The binder, an antibody Fv, covers a helical surface on a LysR-family helix-turn-helix regulatory protein from Sporolactobacillus. Most of this surface lies along the target's C-terminal helical stretch, where exposed leucines sit among polar and charged side chains, and the rest comes from helices near the N-terminus. Every structure and every effect on binding described here is computed, not measured.

Target sequence: MTIDQLETFLAVVNNKGFRHASRKLFLTQPTVTTRIQMLERELNATLFIRSRRHFSLSNQGAVLLPYAQTILLLYHQAKEELRNA

Starting binder: VH: EVQLQESGPSLVKPSQTLSLTCSVTGDSIANYVWSWIRKFPGNKLEYMGYIGDEWFIFYHPSLKSRISITRDTSKNQYYLQLNSVTTEDTATYYCARSSLRYWGQGTSVTVSS VL: DIVLTQSPATLSVTPGDSVSLSCRASQSISDFLHWYQQKSHESPRLLIKYVSRLLSGIPSRFSGSGSGTDFTLSINSVETEDFGMYFCQQSYLSPPTFGGGTKLEIK

Binder residues carry H: for the heavy chain or L: for the light chain, and target residues have no prefix. Numbering runs sequentially along each chain.

At the start, CDR-H2 lays aromatic side chains against the target: H:Y50 on L73, H:W55 on A11 and L25, H:F56 on L10, L72 and H76, and H:F58 on Q69. CDR-L3 covers P66, Y67, Q69 and T70, while salt bridges join H:R97 to E80 and L:K49 to E81. Each round mutates the reference, meaning the best design so far, and is compared with it.

## Round 1: H:50 and H:99

With Y to N at position H:50 and S to N at position H:99, predicted affinity falls. In the reference, H:Y50 rests on L73 and H:S99, in CDR-H3, hydrogen-bonds to E80. The variant cannot be placed reliably, so its contacts are unknown. A small amide probably covers leucine poorly, but either mutation could be responsible.

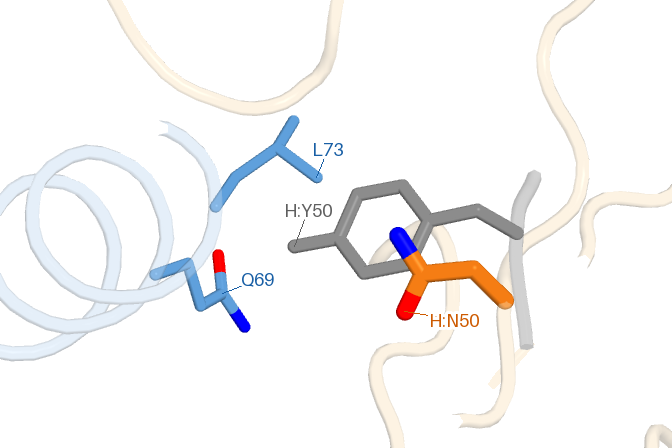
Y to N at H:50 near Q69 and L73, with the old side chain gray, the new one orange and target residues blue. Each close-up shows one of several predicted models, with close polar atoms joined by dashes; some don't hold up in repeat predictions, and the text doesn't count them.

## Round 2: H:50 and H:57

Pairing Y to L at position H:50 with I to N at position H:57 is predicted to impair binding. No trustworthy pose emerges. Leucine stays hydrophobic but may lack the ring's reach toward L73. H:I57 bonds to N14 through its backbone, which asparagine could also do, so any cost there may be indirect.

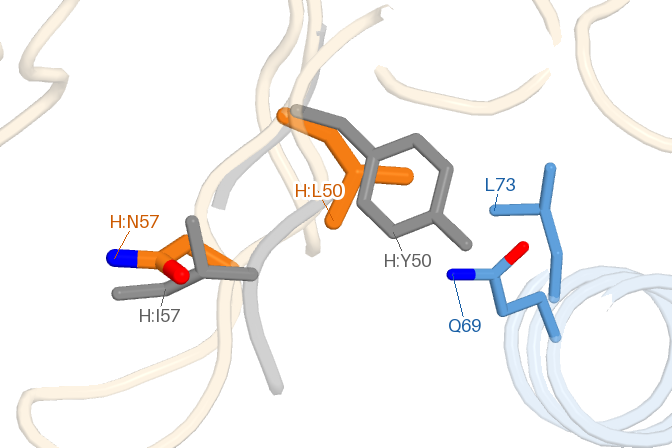
Y to L at H:50 and I to N at H:57, overlaid on the reference pose near Q69 and L73.

## Round 3: H:56 and L:92

The mutations are F to D at position H:56 and Y to F at position L:92, and the modelled interaction gets weaker. H:F56 normally nestles against L10, L72 and H76, whereas L:Y92 in CDR-L3 only grazes T70. Placing a charge among leucines is the likelier problem, though there is no dependable structure to confirm it.

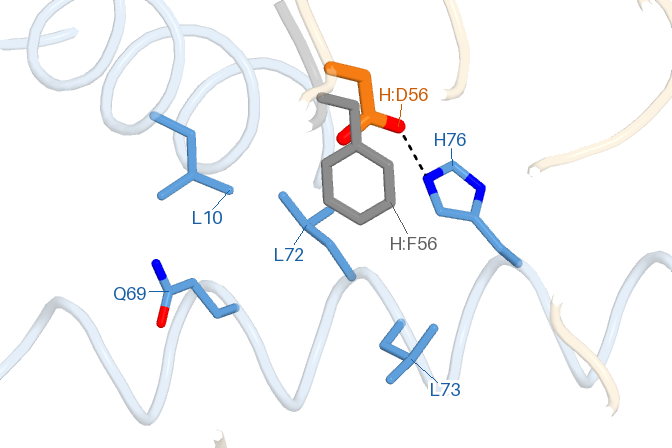
F to D at H:56, with L10, Q69, L72, L73 and H76.

## Round 4: L:49

Changing K to R at position L:49 leaves predicted affinity about the same. This framework residue forms a salt bridge with E81 either way, and arginine also leans against that glutamate. The shared positive charge seems sufficient, and lysine stays.

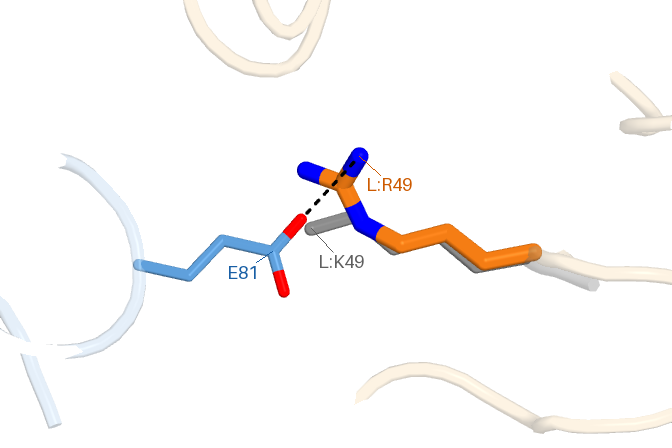
K to R at L:49 beside E81.

## Round 5: L:93

L to F at position L:93 is expected to make little difference. Leucine sits against P66 and Y67, while phenylalanine only brushes Y67 and T70. Elsewhere, L:Y50 gains packing and a hydrogen bond with E81, which may offset the looser fit. The mutation is not kept.

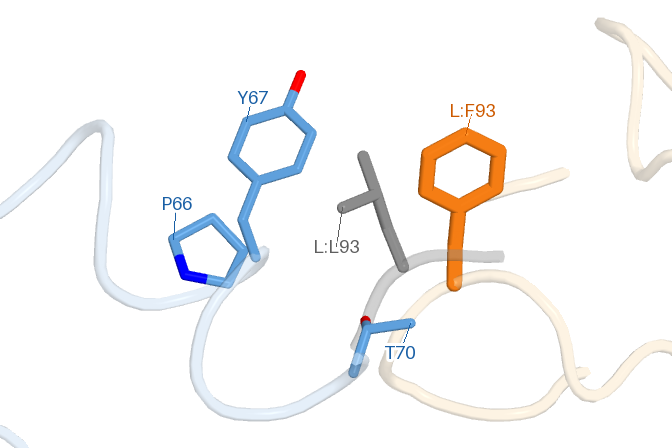
L to F at L:93, with P66, Y67 and T70.

## Round 6: H:58 and H:99

After F to R at position H:58 and S to P at position H:99, predicted affinity falls sharply. The old residues pack against Q69 and hydrogen-bond to E80, respectively, and the new ones cannot be located with confidence. Proline removes a hydroxyl and restricts the backbone, while arginine adds a long, charged side chain. Either could disturb the fit.

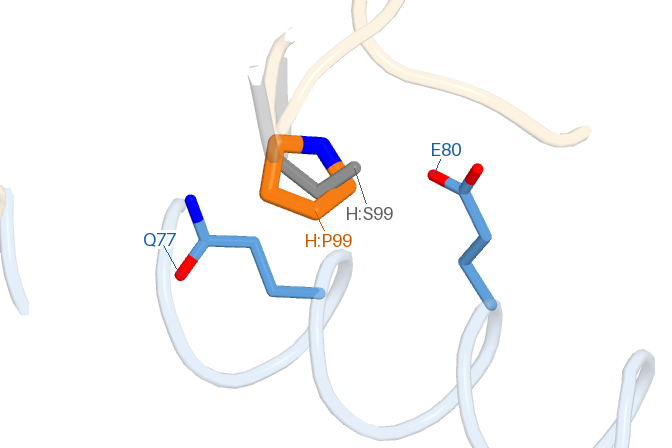
S to P at H:99 near Q77 and E80.

## Round 7: H:56 and L:92

Combining F to N at position H:56 with Y to F at position L:92 is expected to hurt, and the pose is again uncertain. Asparagine is neutral, so charge alone cannot explain both this result and round 3. Losing hydrophobic cover over L10 and L72 would fit both, although they also share the L:92 mutation near T70.

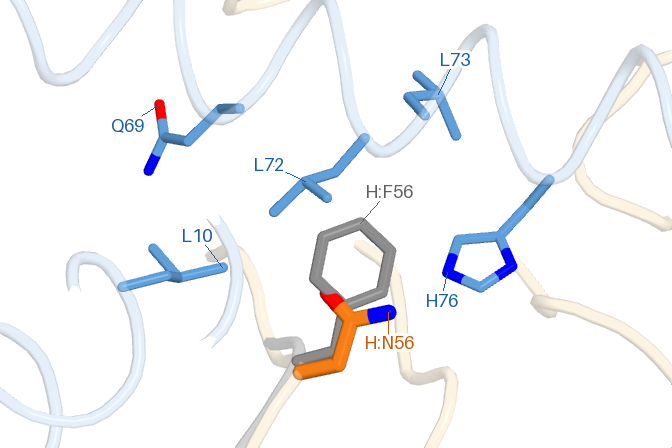
F to N at H:56 among L10, Q69, L72, L73 and H76.

## Round 8: H:98

With S to T at position H:98, the modelled interaction holds steady. In CDR-H3, serine makes a backbone hydrogen bond to Q77, whereas threonine, with its extra methyl group, meets L73 instead. The exchange looks roughly even, and the starting design remains the reference.

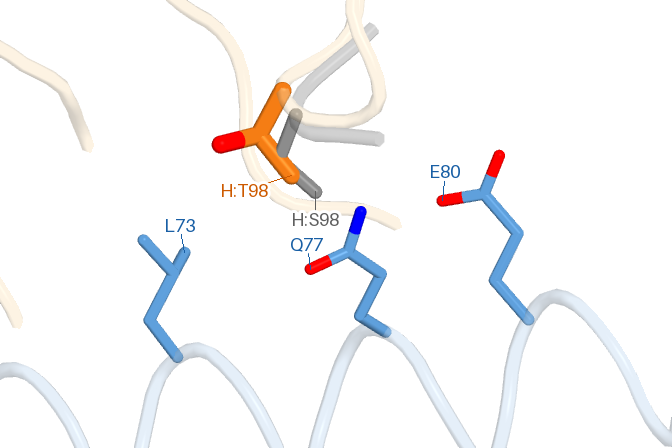
S to T at H:98, with L73, Q77 and E80.

## Round 9: H:58 and L:94

The mutations are F to A at position H:58 and S to M at position L:94, and predicted affinity rises. Alanine still touches Q69, so that contact does not require the ring. Methionine keeps serine's contact with Q69 and its backbone hydrogen bond to T70, and adds packing against T70.

Both positions meet Q69, so shrinking one side chain may make room for lengthening the other. Neither is tested alone, and both enter the reference.

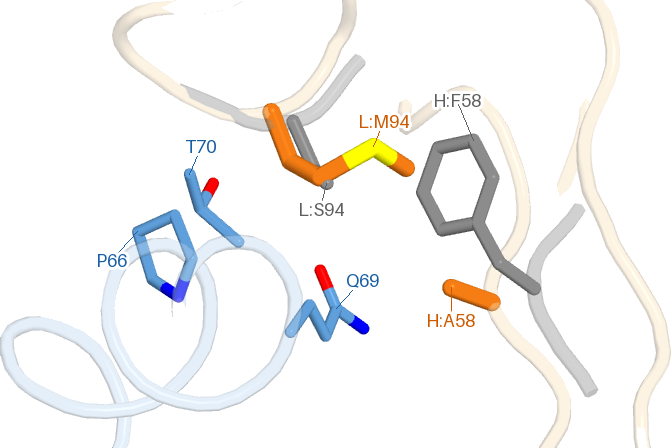
S to M at L:94 and F to A at H:58, with P66, Q69 and T70.

## Round 10: H:56 and L:93

With F to M at position H:56 and L to Y at position L:93, the modelled interaction gets much weaker. Two packing sites change at once, one against L10, L72 and H76 and the other against P66 and Y67. Methionine is more flexible than the ring it replaces, and tyrosine is bulkier than leucine. Without a credible pose, the cause stays open.

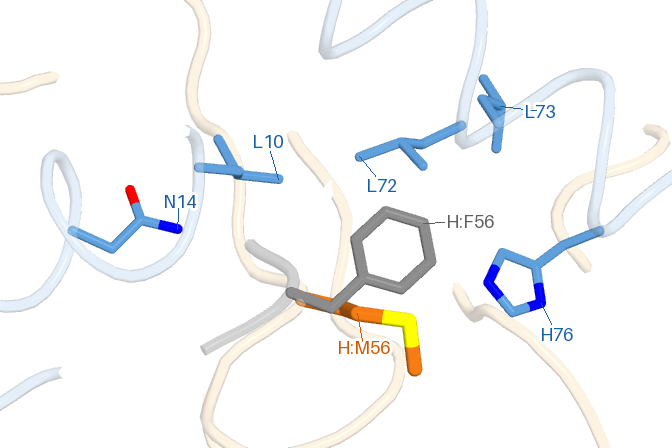
F to M at H:56, overlaid on the reference pose with L10, N14, L72, L73 and H76.

## Round 11: H:31 and H:33

In CDR-H1, N to D at position H:31 and V to S at position H:33 leave predicted affinity essentially unchanged. The hydrogen bond from H:31 to R83 survives, as a backbone bond can when the side chain changes. Serine only skims L73 and H76, where the reference's valine packs, suggesting that this packing contributes modestly. Neither mutation is retained.

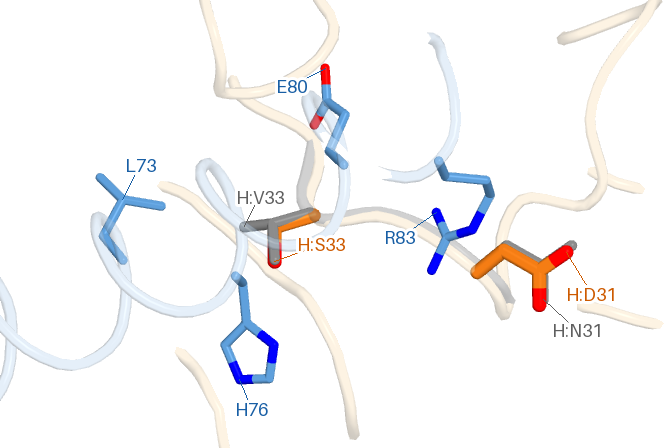
V to S at H:33 and N to D at H:31, with L73, H76, E80 and R83.

## Round 12: L:92

Y to N at position L:92 is expected neither to help nor to hurt. Both residues make only glancing contact with T70, which may be why so large a change in size is tolerated. Tyrosine stays.

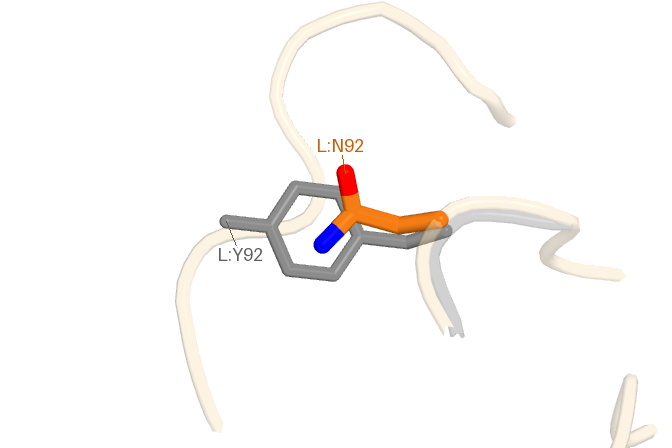
Y to N at L:92, with no target residue near enough to draw.

## Round 13: H:33 and L:94

Together, V to K at position H:33 and M to V at position L:94 are predicted to impair binding severely. Lysine keeps the contact with H76 but loses L73. Valine at L:94 preserves the contacts with Q69 and T70, and H:Y32 gains one with R83. These small shifts do not explain so large a drop, though partly burying lysine's charge might.

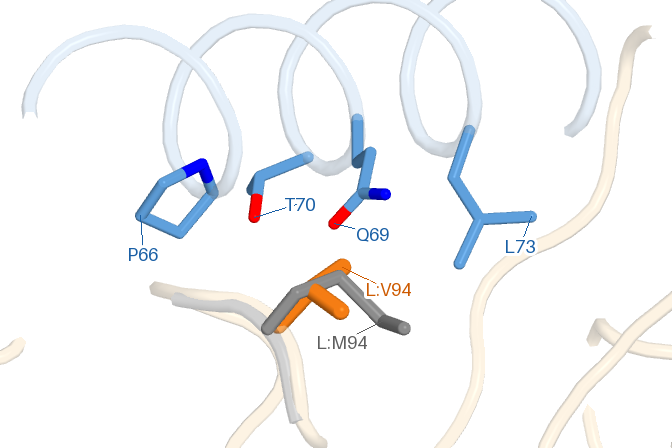
M to V at L:94, with P66, Q69, T70 and L73.

## Round 14: H:56 and H:99

With F to M at position H:56 and S to Y at position H:99, the modelled interaction gets stronger. Methionine holds L72 and H76 but gives up L10. In the current reference H:S99 scarcely reaches Q77 and E80, whereas tyrosine lies against Q77. H:Y32 also picks up R83.

Both mutations are carried forward. The same methionine appears in round 10 with the opposite outcome, which shows why a pair's result cannot be assigned to each of its members.

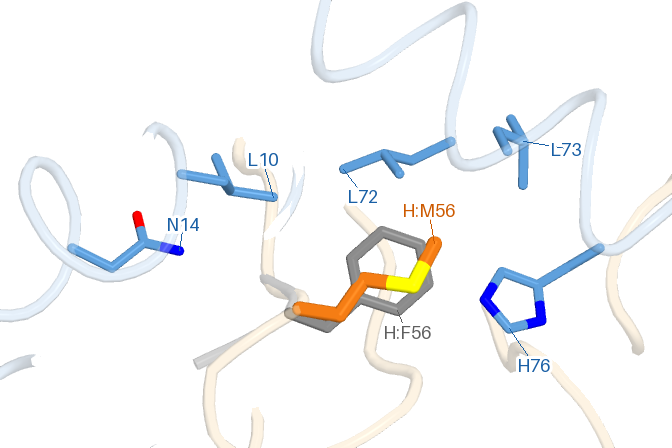
F to M at H:56, with L10, N14, L72, L73 and H76.

## Round 15: L:91 and L:93

After S to D at position L:91 and L to F at position L:93, predicted affinity falls steeply, and the complex cannot be modelled reliably. In the reference, serine lightly touches T70 and leucine covers P66 and Y67. The phenylalanine alone is neutral in round 5, albeit in an earlier design, so suspicion falls on aspartate, whose charge may be poorly accommodated here.

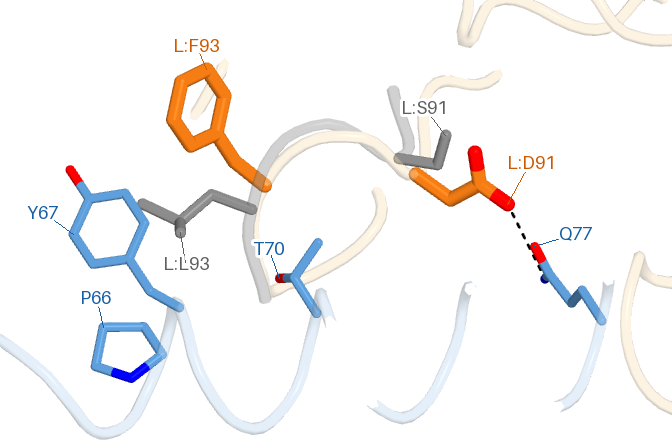
L to F at L:93 and S to D at L:91, with P66, Y67, T70 and Q77.

## Round 16: H:97 and L:91

Combining R to N at position H:97 with S to G at position L:91 is expected to help. Arginine's packing and salt bridge with E80 disappear, and asparagine makes no lasting contact with the target. Glycine, like serine, only grazes T70, and also brushes L74.

Elsewhere, H:V33 loses L73 but gains a backbone hydrogen bond to E80, and H:Y99 gains a hydrogen bond to N84. The smaller residues may let neighbouring loops settle in a way that outweighs the salt bridge. Both join the reference.

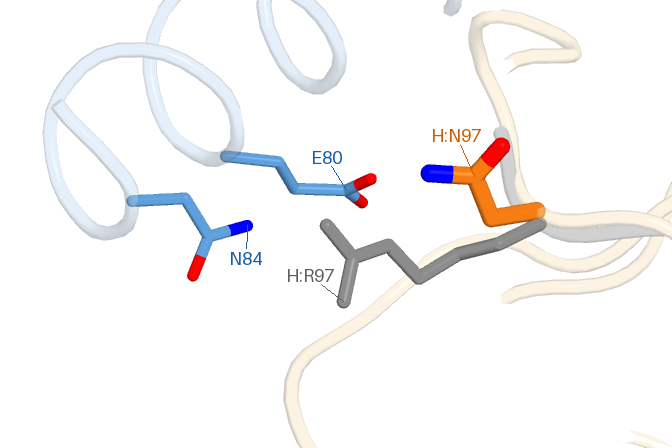
R to N at H:97, with E80 and N84.

## Round 17: L:91 and L:93

The mutations are G to N at position L:91 and L to G at position L:93, and the modelled interaction gets weaker. Asparagine gains a hydrogen bond to Q77, but glycine leaves P66 and Y67 and hardly reaches T70. The hydrogen bond to R83 also passes from H:N31 to H:Y32. The new polar contact may not repay the removal of a whole hydrophobic side chain, and the reference stands.

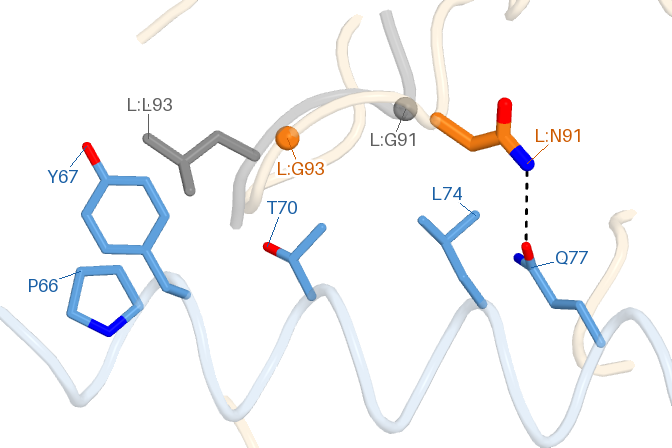
G to N at L:91 and L to G at L:93, with P66, Y67, T70, L74 and Q77.

## Round 18: L:96

Changing P to L at position L:96 is predicted to improve binding. Proline at this CDR-L3 position has no consistent contact with the target, whereas leucine reaches L73. As the only mutation, it earns the credit, most likely by covering more hydrophobic surface, and it is kept.

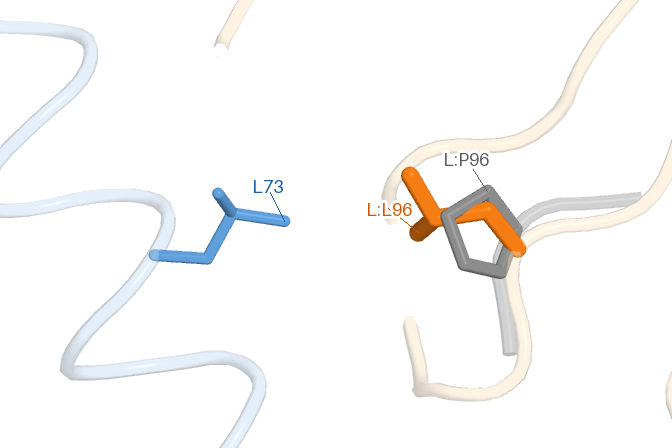
P to L at L:96 beside L73.

## The resulting design

The design from round 18 is the best overall, with a confidently modelled interface and predicted binding far stronger than at the start. It carries H:M56, H:A58, H:N97, H:Y99, L:G91, L:M94 and L:L96.

Final binder: VH: EVQLQESGPSLVKPSQTLSLTCSVTGDSIANYVWSWIRKFPGNKLEYMGYIGDEWMIAYHPSLKSRISITRDTSKNQYYLQLNSVTTEDTATYYCANSYLRYWGQGTSVTVSS VL: DIVLTQSPATLSVTPGDSVSLSCRASQSISDFLHWYQQKSHESPRLLIKYVSRLLSGIPSRFSGSGSGTDFTLSINSVETEDFGMYFCQQGYLMPLTFGGGTKLEIK

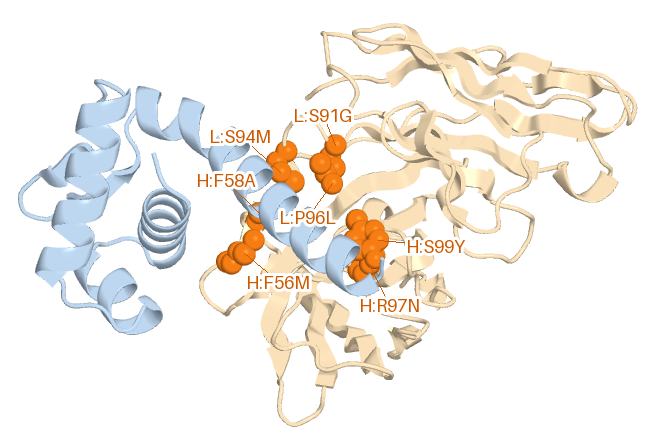
The whole final complex, with the target pale blue, the binder pale orange and side chains that differ from the start as orange spheres.

The predictions favor hydrophobic cover for the target's leucines: H:Y50 and L:L96 on L73, H:M56 on L72, L:F32 on L74, and H:W55 across A11 and L25. They also favor leucine at L:93 against P66 and Y67, and a long L:M94 paired with a small H:A58 around Q69 and T70. Among the retained mutations, only L:L96 is tested alone, and the roles of H:W55 and L:F32 rest on their modelled contacts.

At the polar end, the favored design lays H:Y99 along Q77, E80 and E81 with a hydrogen bond to N84, alongside smaller residues at H:97 and L:91. Positive side chains at L:49 and L:53 pair with E81, while E80 can be served by hydrogen bonds without a salt bridge. Binder backbone bonds to N14, T70, Q77 and R83 suggest that loop shape is worth preserving.

The changes to avoid, all inferred from paired mutations, are replacing the ring at H:50, small polar residues at H:56, proline at H:99, glycine at L:93, and new charges at H:33, H:58 or L:91.